Designing a nanobody against a bacterial SnoaL-like protein

Our target is a bacterial SnoaL-like domain-containing protein. Its site spans a helix, the loop that follows, and neighboring strands.

The target sequence: MSTEQLMQRFAAALETDISILKELCSENCKLWHSNDNVWMEQRPALEAFMVAQQAGMIPKFDEVRTMATANGFLAQTSLTMPKIGKIHALQLMTVKDGRISSIEEYIGPEMDLAARLAEA

The starting nanobody: QVQLVESGGGLVQAGGSLRLSCAASERSFSIQAMGWFRQAPGKEREFVAAINLEDGNADYADSVKGRFTISRDNNKNTISLQMNSLKPEDTAVYYCAAVTGDFFGVGFRPELHWGQGTQVTVSS

The predicted pose of the binder on its target:
């Protein structure tokens, strides 16, 4: 699968059915999150996310934009969580042998940094 | 640690019904959602149903909609799956799953915990 096809299917999966990522990712795909700096197996994390979304705990993504990179592609995404508010994410996908082999996810909740620093 | 115990599996004829139950025995975790997956021999594990323990919102795989019903009990740590109009293709090991995690901190990260499974066999 070409990177362009992966980008298109990735964006569609986020808007419709995130379980499609099982087909787009390699079986040993690794996932990293900026909030804890931890690498993990992508498949179990996707299953947990999928169950949470299907139970109505995680809304579908508000916005998905993709951009090709030298080694794969980048996705800019956002969603609005109940009680927490809007969360922006940037996912950097590495593509190998026509599949996503790793995802590095930078997660940023919207916040008033000036107000937060004033409380410190 | 969350421990999940399934019960209610067995052998049933096509067109019959079974009711599965799953109880979470550990109470120190905040369980947010629970659900059922199944795995037939030689196939990947597939989603069946999930329920939000706070509001009771449920969702189903297309293959079971209208035949299966997931429900929670009043204490929110036990779920059931009522399986009606069973077909031979419903034959599988059924796994209970629970979602925990910090939904209110930076970086949402749900964790999925699994039961050991219960066999459902539907004969024709």

Numbering runs sequentially along each chain, without an antibody scheme. Every structure and binding effect here comes from computation rather than measurement.

1. Binder F29, in CDR1, has no lasting contact, while F108, in CDR3, rests against target F49, I58 and M81. If the binder carried F29D and F108S, would binding get stronger? Yes, it is predicted to, and this becomes the working design. Neither new residue holds the target, but binder F103 trades target M57 for A48 and F49, and binder F104 reaches target L79. Removing one ring may let its neighbors settle better.

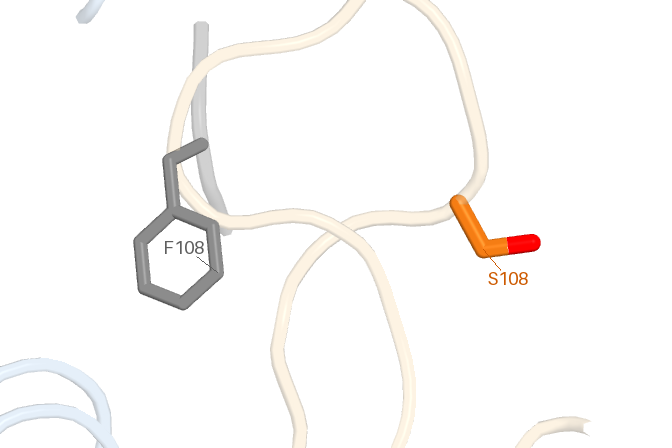
F108S, with the old binder overlaid on the new pose, the old side chain gray and the new orange; target residues, blue elsewhere, are too distant to draw. Throughout, dashed lines are the polar contacts of just the one model drawn; the description keeps to bonds found in a majority of the models.

2. Binder A50 touches target A55, and binder L112 lies along the target helix at E47, A48 and V51. Do A50L and L112F hurt or help? They hurt predicted binding badly, and we drop them. No reliable pose emerges, so we can only suspect that the larger side chains crowd the helix.

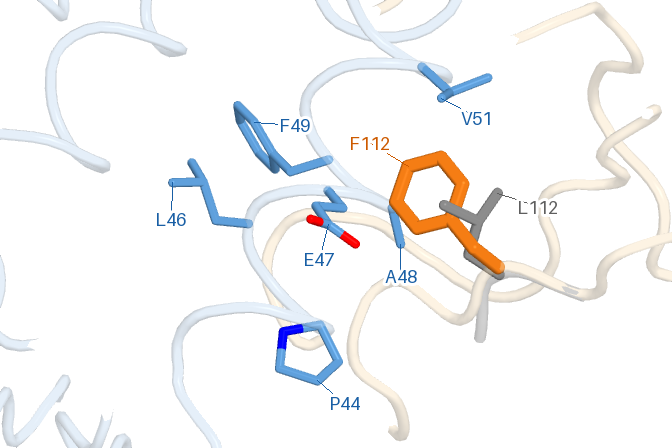
L112F, overlaid on the earlier pose, near target E47, A48 and V51.

3. Binder Q32 meets target M57, and binder V99 meets target V51. Does the variant with Q32K and V99L hold on more tightly? Yes, its modelled grip is far tighter, and it becomes the working design. K32 still touches target M57, while L99 reaches target A48, A52 and M57. Binder E44 and R45 also gain salt bridges to target R43 and E47. The longer leucine probably fills this hydrophobic patch better, though either mutation may contribute.

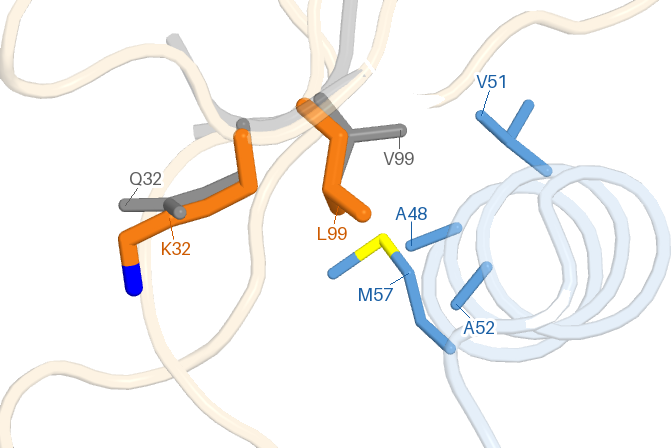
V99L and Q32K beside target A48, V51, A52 and M57.

4. Binder D59 leans on target Q54, and binder L99 covers that hydrophobic patch. Do D59S and L99S do anything to binding at all? Yes, they greatly weaken it in the prediction, so neither stays. The serines hydrogen-bond to the backbone of target Q54 and A48, respectively, but position 99 loses target A52 and M57, and binder R45 loses its salt bridge. Small polar groups seem a poor exchange for buried hydrocarbon.

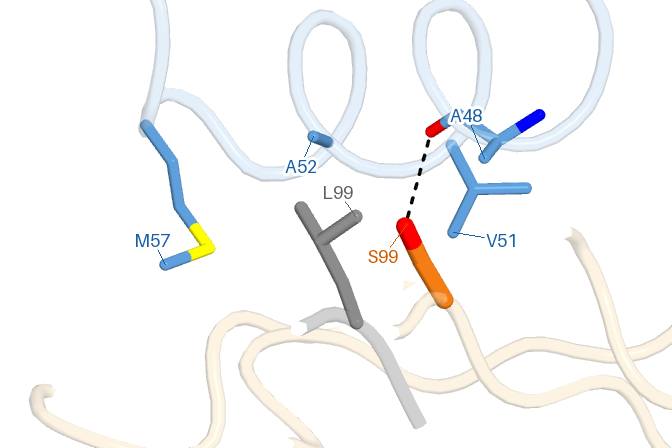
L99S beside target A48, V51, A52 and M57.

5. Binder N57 hydrogen-bonds to the backbone of target A55, and binder V106 grazes target I84. Would N57R and V106I make binding stronger? No, predicted binding stays about the same, and the working design stands. R57 bonds to the backbone of target G56, and I106 contacts target M81, I84 and I87. The contacts do not explain why this extra packing brings no gain.

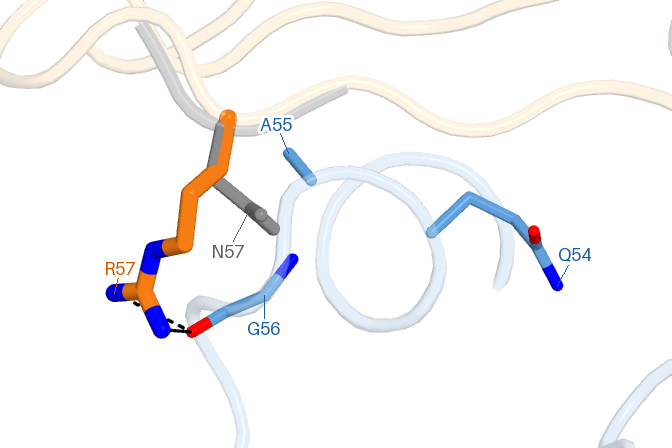
N57R near target Q54, A55 and G56.

6. Binder F103 nestles among target A48, F49, A52 and I58, while binder V106 only brushes target I84. Do F103V and V106F hurt or help? Neither, by the prediction, so we leave them behind. V103 keeps just target A52 and I58, while F106 spreads over target I84, I87 and I107 through P109. A gain at one position may offset a loss at the other, or both may be tolerant.

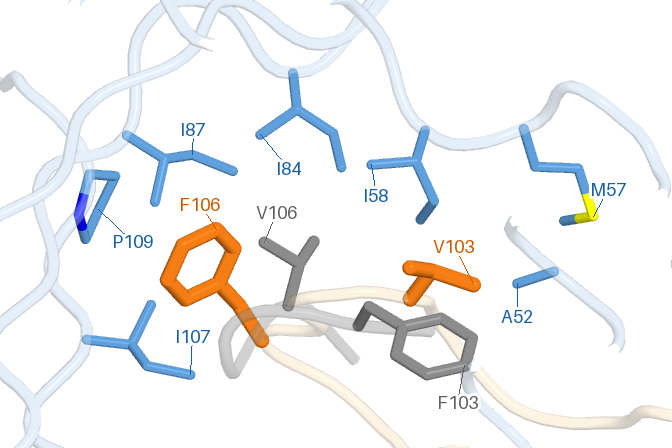
F103V and V106F among target A52, I58, I84, I87 and I107.

7. Binder N52 touches target A55, and binder F103 again sits between the target's helix and I58. Does the variant with N52G and F103I grip more tightly? Seemingly not; its computed grip is similar, and we keep neither. G52 hardly reaches target A55, binder N57 loses its hydrogen bond, and I103 lies against target M57 and I58. Another hydrophobic side chain can apparently replace the ring.

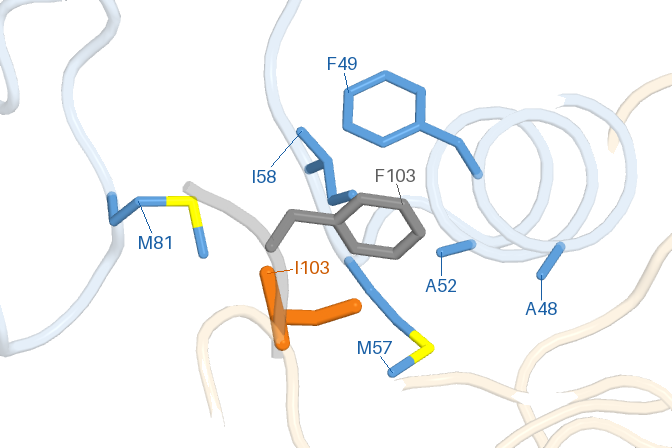
F103I near target A48, F49, A52, M57 and I58.

8. Binder F104 presses on the target strands at L79, M81 and I87, while binder L112 lines the helix. Do F104V and L112Y affect binding at all? Yes, they sharply weaken predicted binding and are discarded. There is no trustworthy pose to inspect. Valine may be too short for the strands, but the tyrosine could also be responsible.

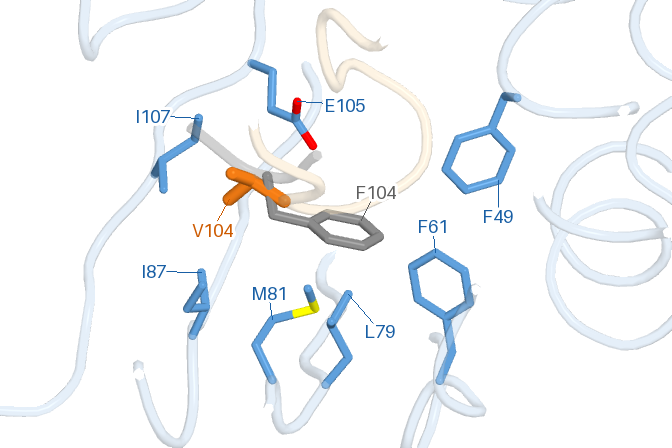
F104V with target F49, L79, M81 and I87.

9. Binder A50 now touches target V51 and Q54, and binder L112 spans target E47, A48 and V51. With A50Y and L112I, would binding get stronger? No, it is predicted to weaken greatly, so the working design stands. Y50 meets target V51 and A55, while I112 retains only target V51. Binder E44 loses its salt bridge, and binder F47 loses target M50. Bulk at position 50 may unseat the helix, though we cannot separate the mutations.

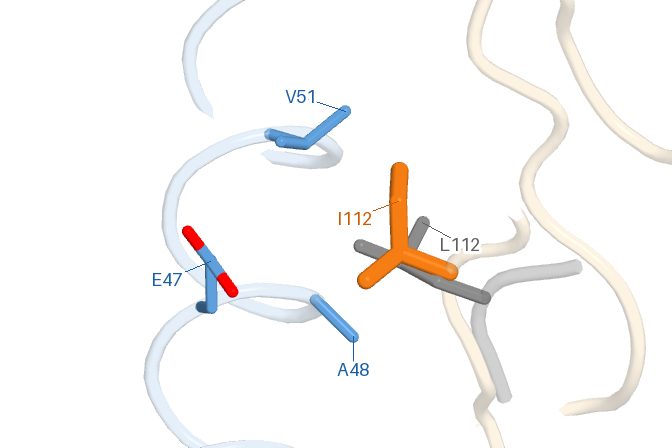
L112I beside target E47, A48 and V51.

10. Binder N57 bonds to the backbone of target A55, and binder D59 rests on target Q54. Do N57Y and D59G hurt or help? They help predicted binding, and both enter the working design. Y57 lies over target A55 and G56, and G59 makes a backbone-to-backbone hydrogen bond with target Q54. The backbone of binder Y60 also bonds to target Q54, and binder N52 to the backbone of target A55. Glycine plausibly lets the chains approach while tyrosine covers the helix end.

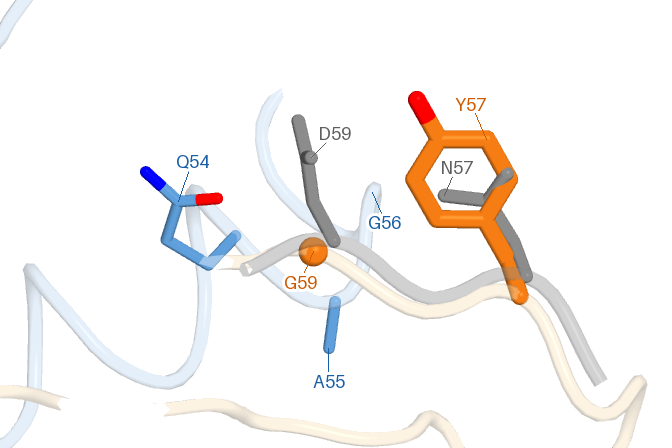
N57Y and D59G beside target Q54, A55 and G56.

11. Binder F104 now contacts target F49, I58, L79, M81 and I87, and binder L112 still lines the helix. Does the variant with F104L and L112Y hold more tightly? Seemingly not; its modelled grip loosens, and we set it aside. Y112 keeps the leucine's partners, but L104 touches only target I84. That points, without proof, to the vacated hydrophobic pocket as the cost.

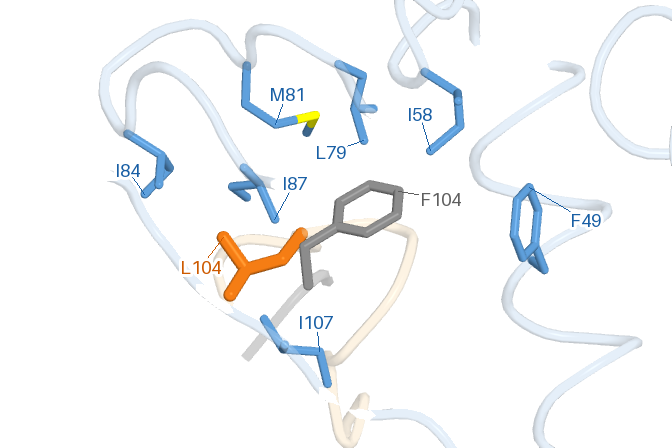
F104L among target F49, I58, L79, M81, I84 and I87.

12. Binder L99 covers target A48, V51, A52 and M57, while binder G105 skims target N35 and I107. Do L99Y and G105L do anything to binding? Not really; the pair is predicted to be neutral and is not kept. Y99 retains all but target V51, and L105 merely brushes target N35. The tyrosine ring probably supplies much of leucine's nonpolar surface.

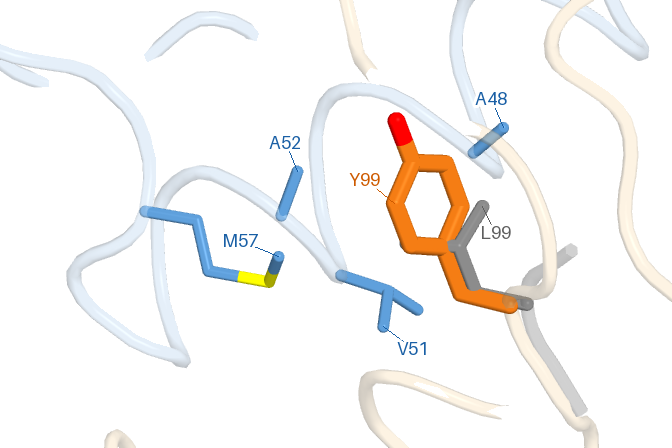
L99Y beside target A48, V51, A52 and M57.

13. Binder R109 touches target H33, V38 and M40 and forms a salt bridge with target D36, while binder L112 lies on the helix. Would R109K and L112P strengthen binding? No, computed binding stays about level, and the working design stands. K109 has no lasting contact, P112 keeps target E47 and A48, and binder E111 gains target P44. Perhaps the arginine contributes less than its contacts suggest.

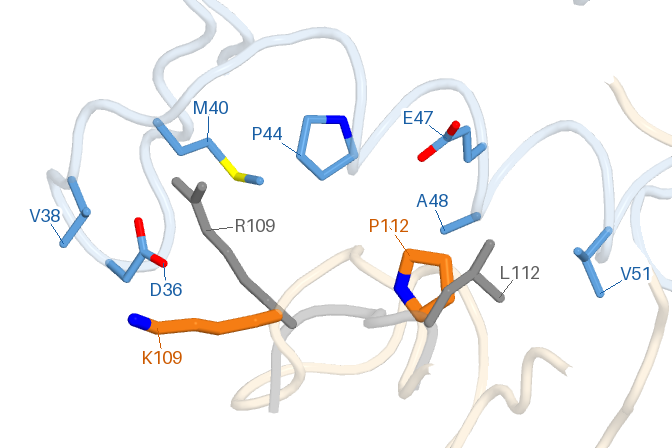
R109K and L112P near target D36, V38, M40, E47 and A48.

14. Binder A58 scarcely reaches target Q54, and binder F103 meets target A48, F49, A52 and I58. Do A58S and F103V hurt or help? Neither, in the prediction, so we pass them over. S58 remains marginal, and V103 keeps only target A52 and I58. With no new contacts to compensate, position 103 does look tolerant.

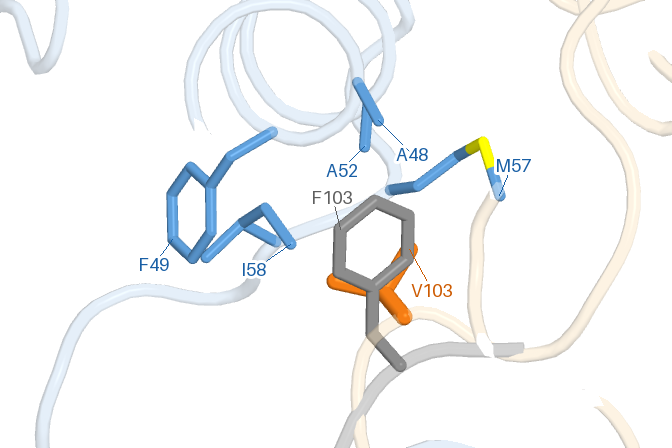
F103V near target A48, F49, A52 and I58.

15. Binder N52 and G59 hydrogen-bond to the target backbone at A55 and Q54. Does the variant with N52L and G59Y hold more tightly? No, its predicted grip is far looser, and we discard it. The pose shifts and both bonds vanish, as does the salt bridge of binder E44. L52 grazes target M57, and Y59 lands on target G56 and M57. Bulky replacements probably disrupt the close backbone fit.

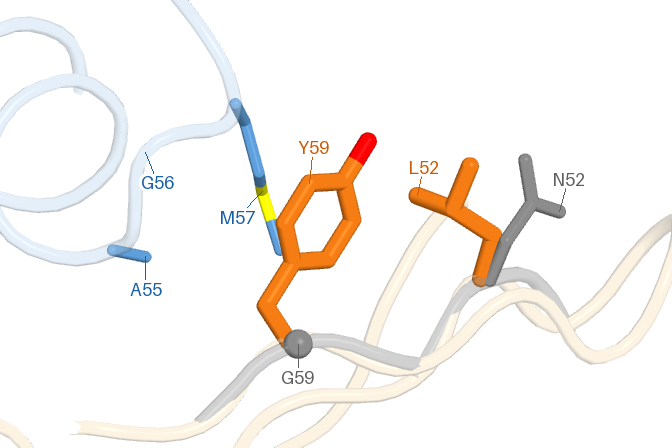
G59Y and N52L, with the old binder overlaid on the new pose, near target A55, G56 and M57.

16. Binder F103 sits against the helix and target I58, while binder R109 engages target H33, D36, V38 and M40. Do F103L and R109M change binding at all? Not really; the computed effect is neutral, and neither stays. L103 contacts target A52, M57 and I58, and M109 retains only target H33. Again, the ring and the salt bridge appear dispensable.

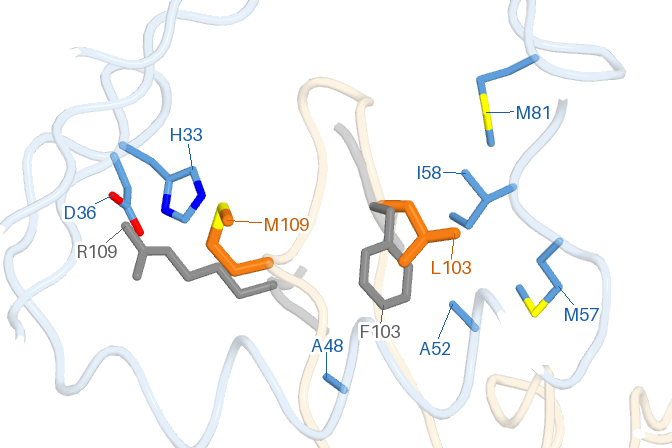
F103L and R109M near target H33, D36, A52, M57 and I58.

The best design is design 10, carrying F29D, Q32K, N57Y, D59G, V99L and F108S. It is predicted to bind far better than the start, with a confidently modelled interface.

Its sequence: QVQLVESGGGLVQAGGSLRLSCAASERSDSIKAMGWFRQAPGKEREFVAAINLEDGYAGYADSVKGRFTISRDNNKNTISLQMNSLKPEDTAVYYCAALTGDFFGVGSRPELHWGQGTQVTVSS

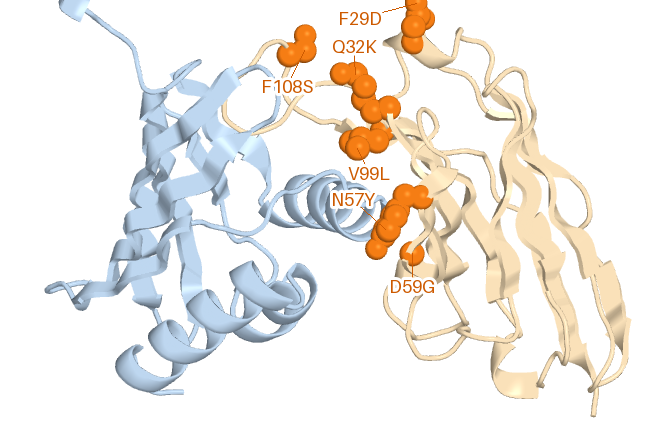
The final complex, with the target pale blue, the binder pale orange and the mutated side chains as orange spheres.

So what does this target want? The predictions favor hydrophobic coverage of its helix and the adjacent pocket: leucine, or comparably tyrosine, at binder position 99, and phenylalanine at 104. At the helix end they favor a close approach to the target backbone, made by binder N52, Y57 and G59. Binder L112 lines the helix, with salt bridges from binder E44 and R45 nearby.

Binder positions 103 and 106 accept various hydrophobic side chains, 109 can do without arginine, and 108 needs no ring. The predictions disfavor serine at 99, smaller side chains at 104, bulk at 50, aromatics at 112, and leucine at 52 with tyrosine at 59. Because every mutation comes paired with another, each of these preferences remains an inference.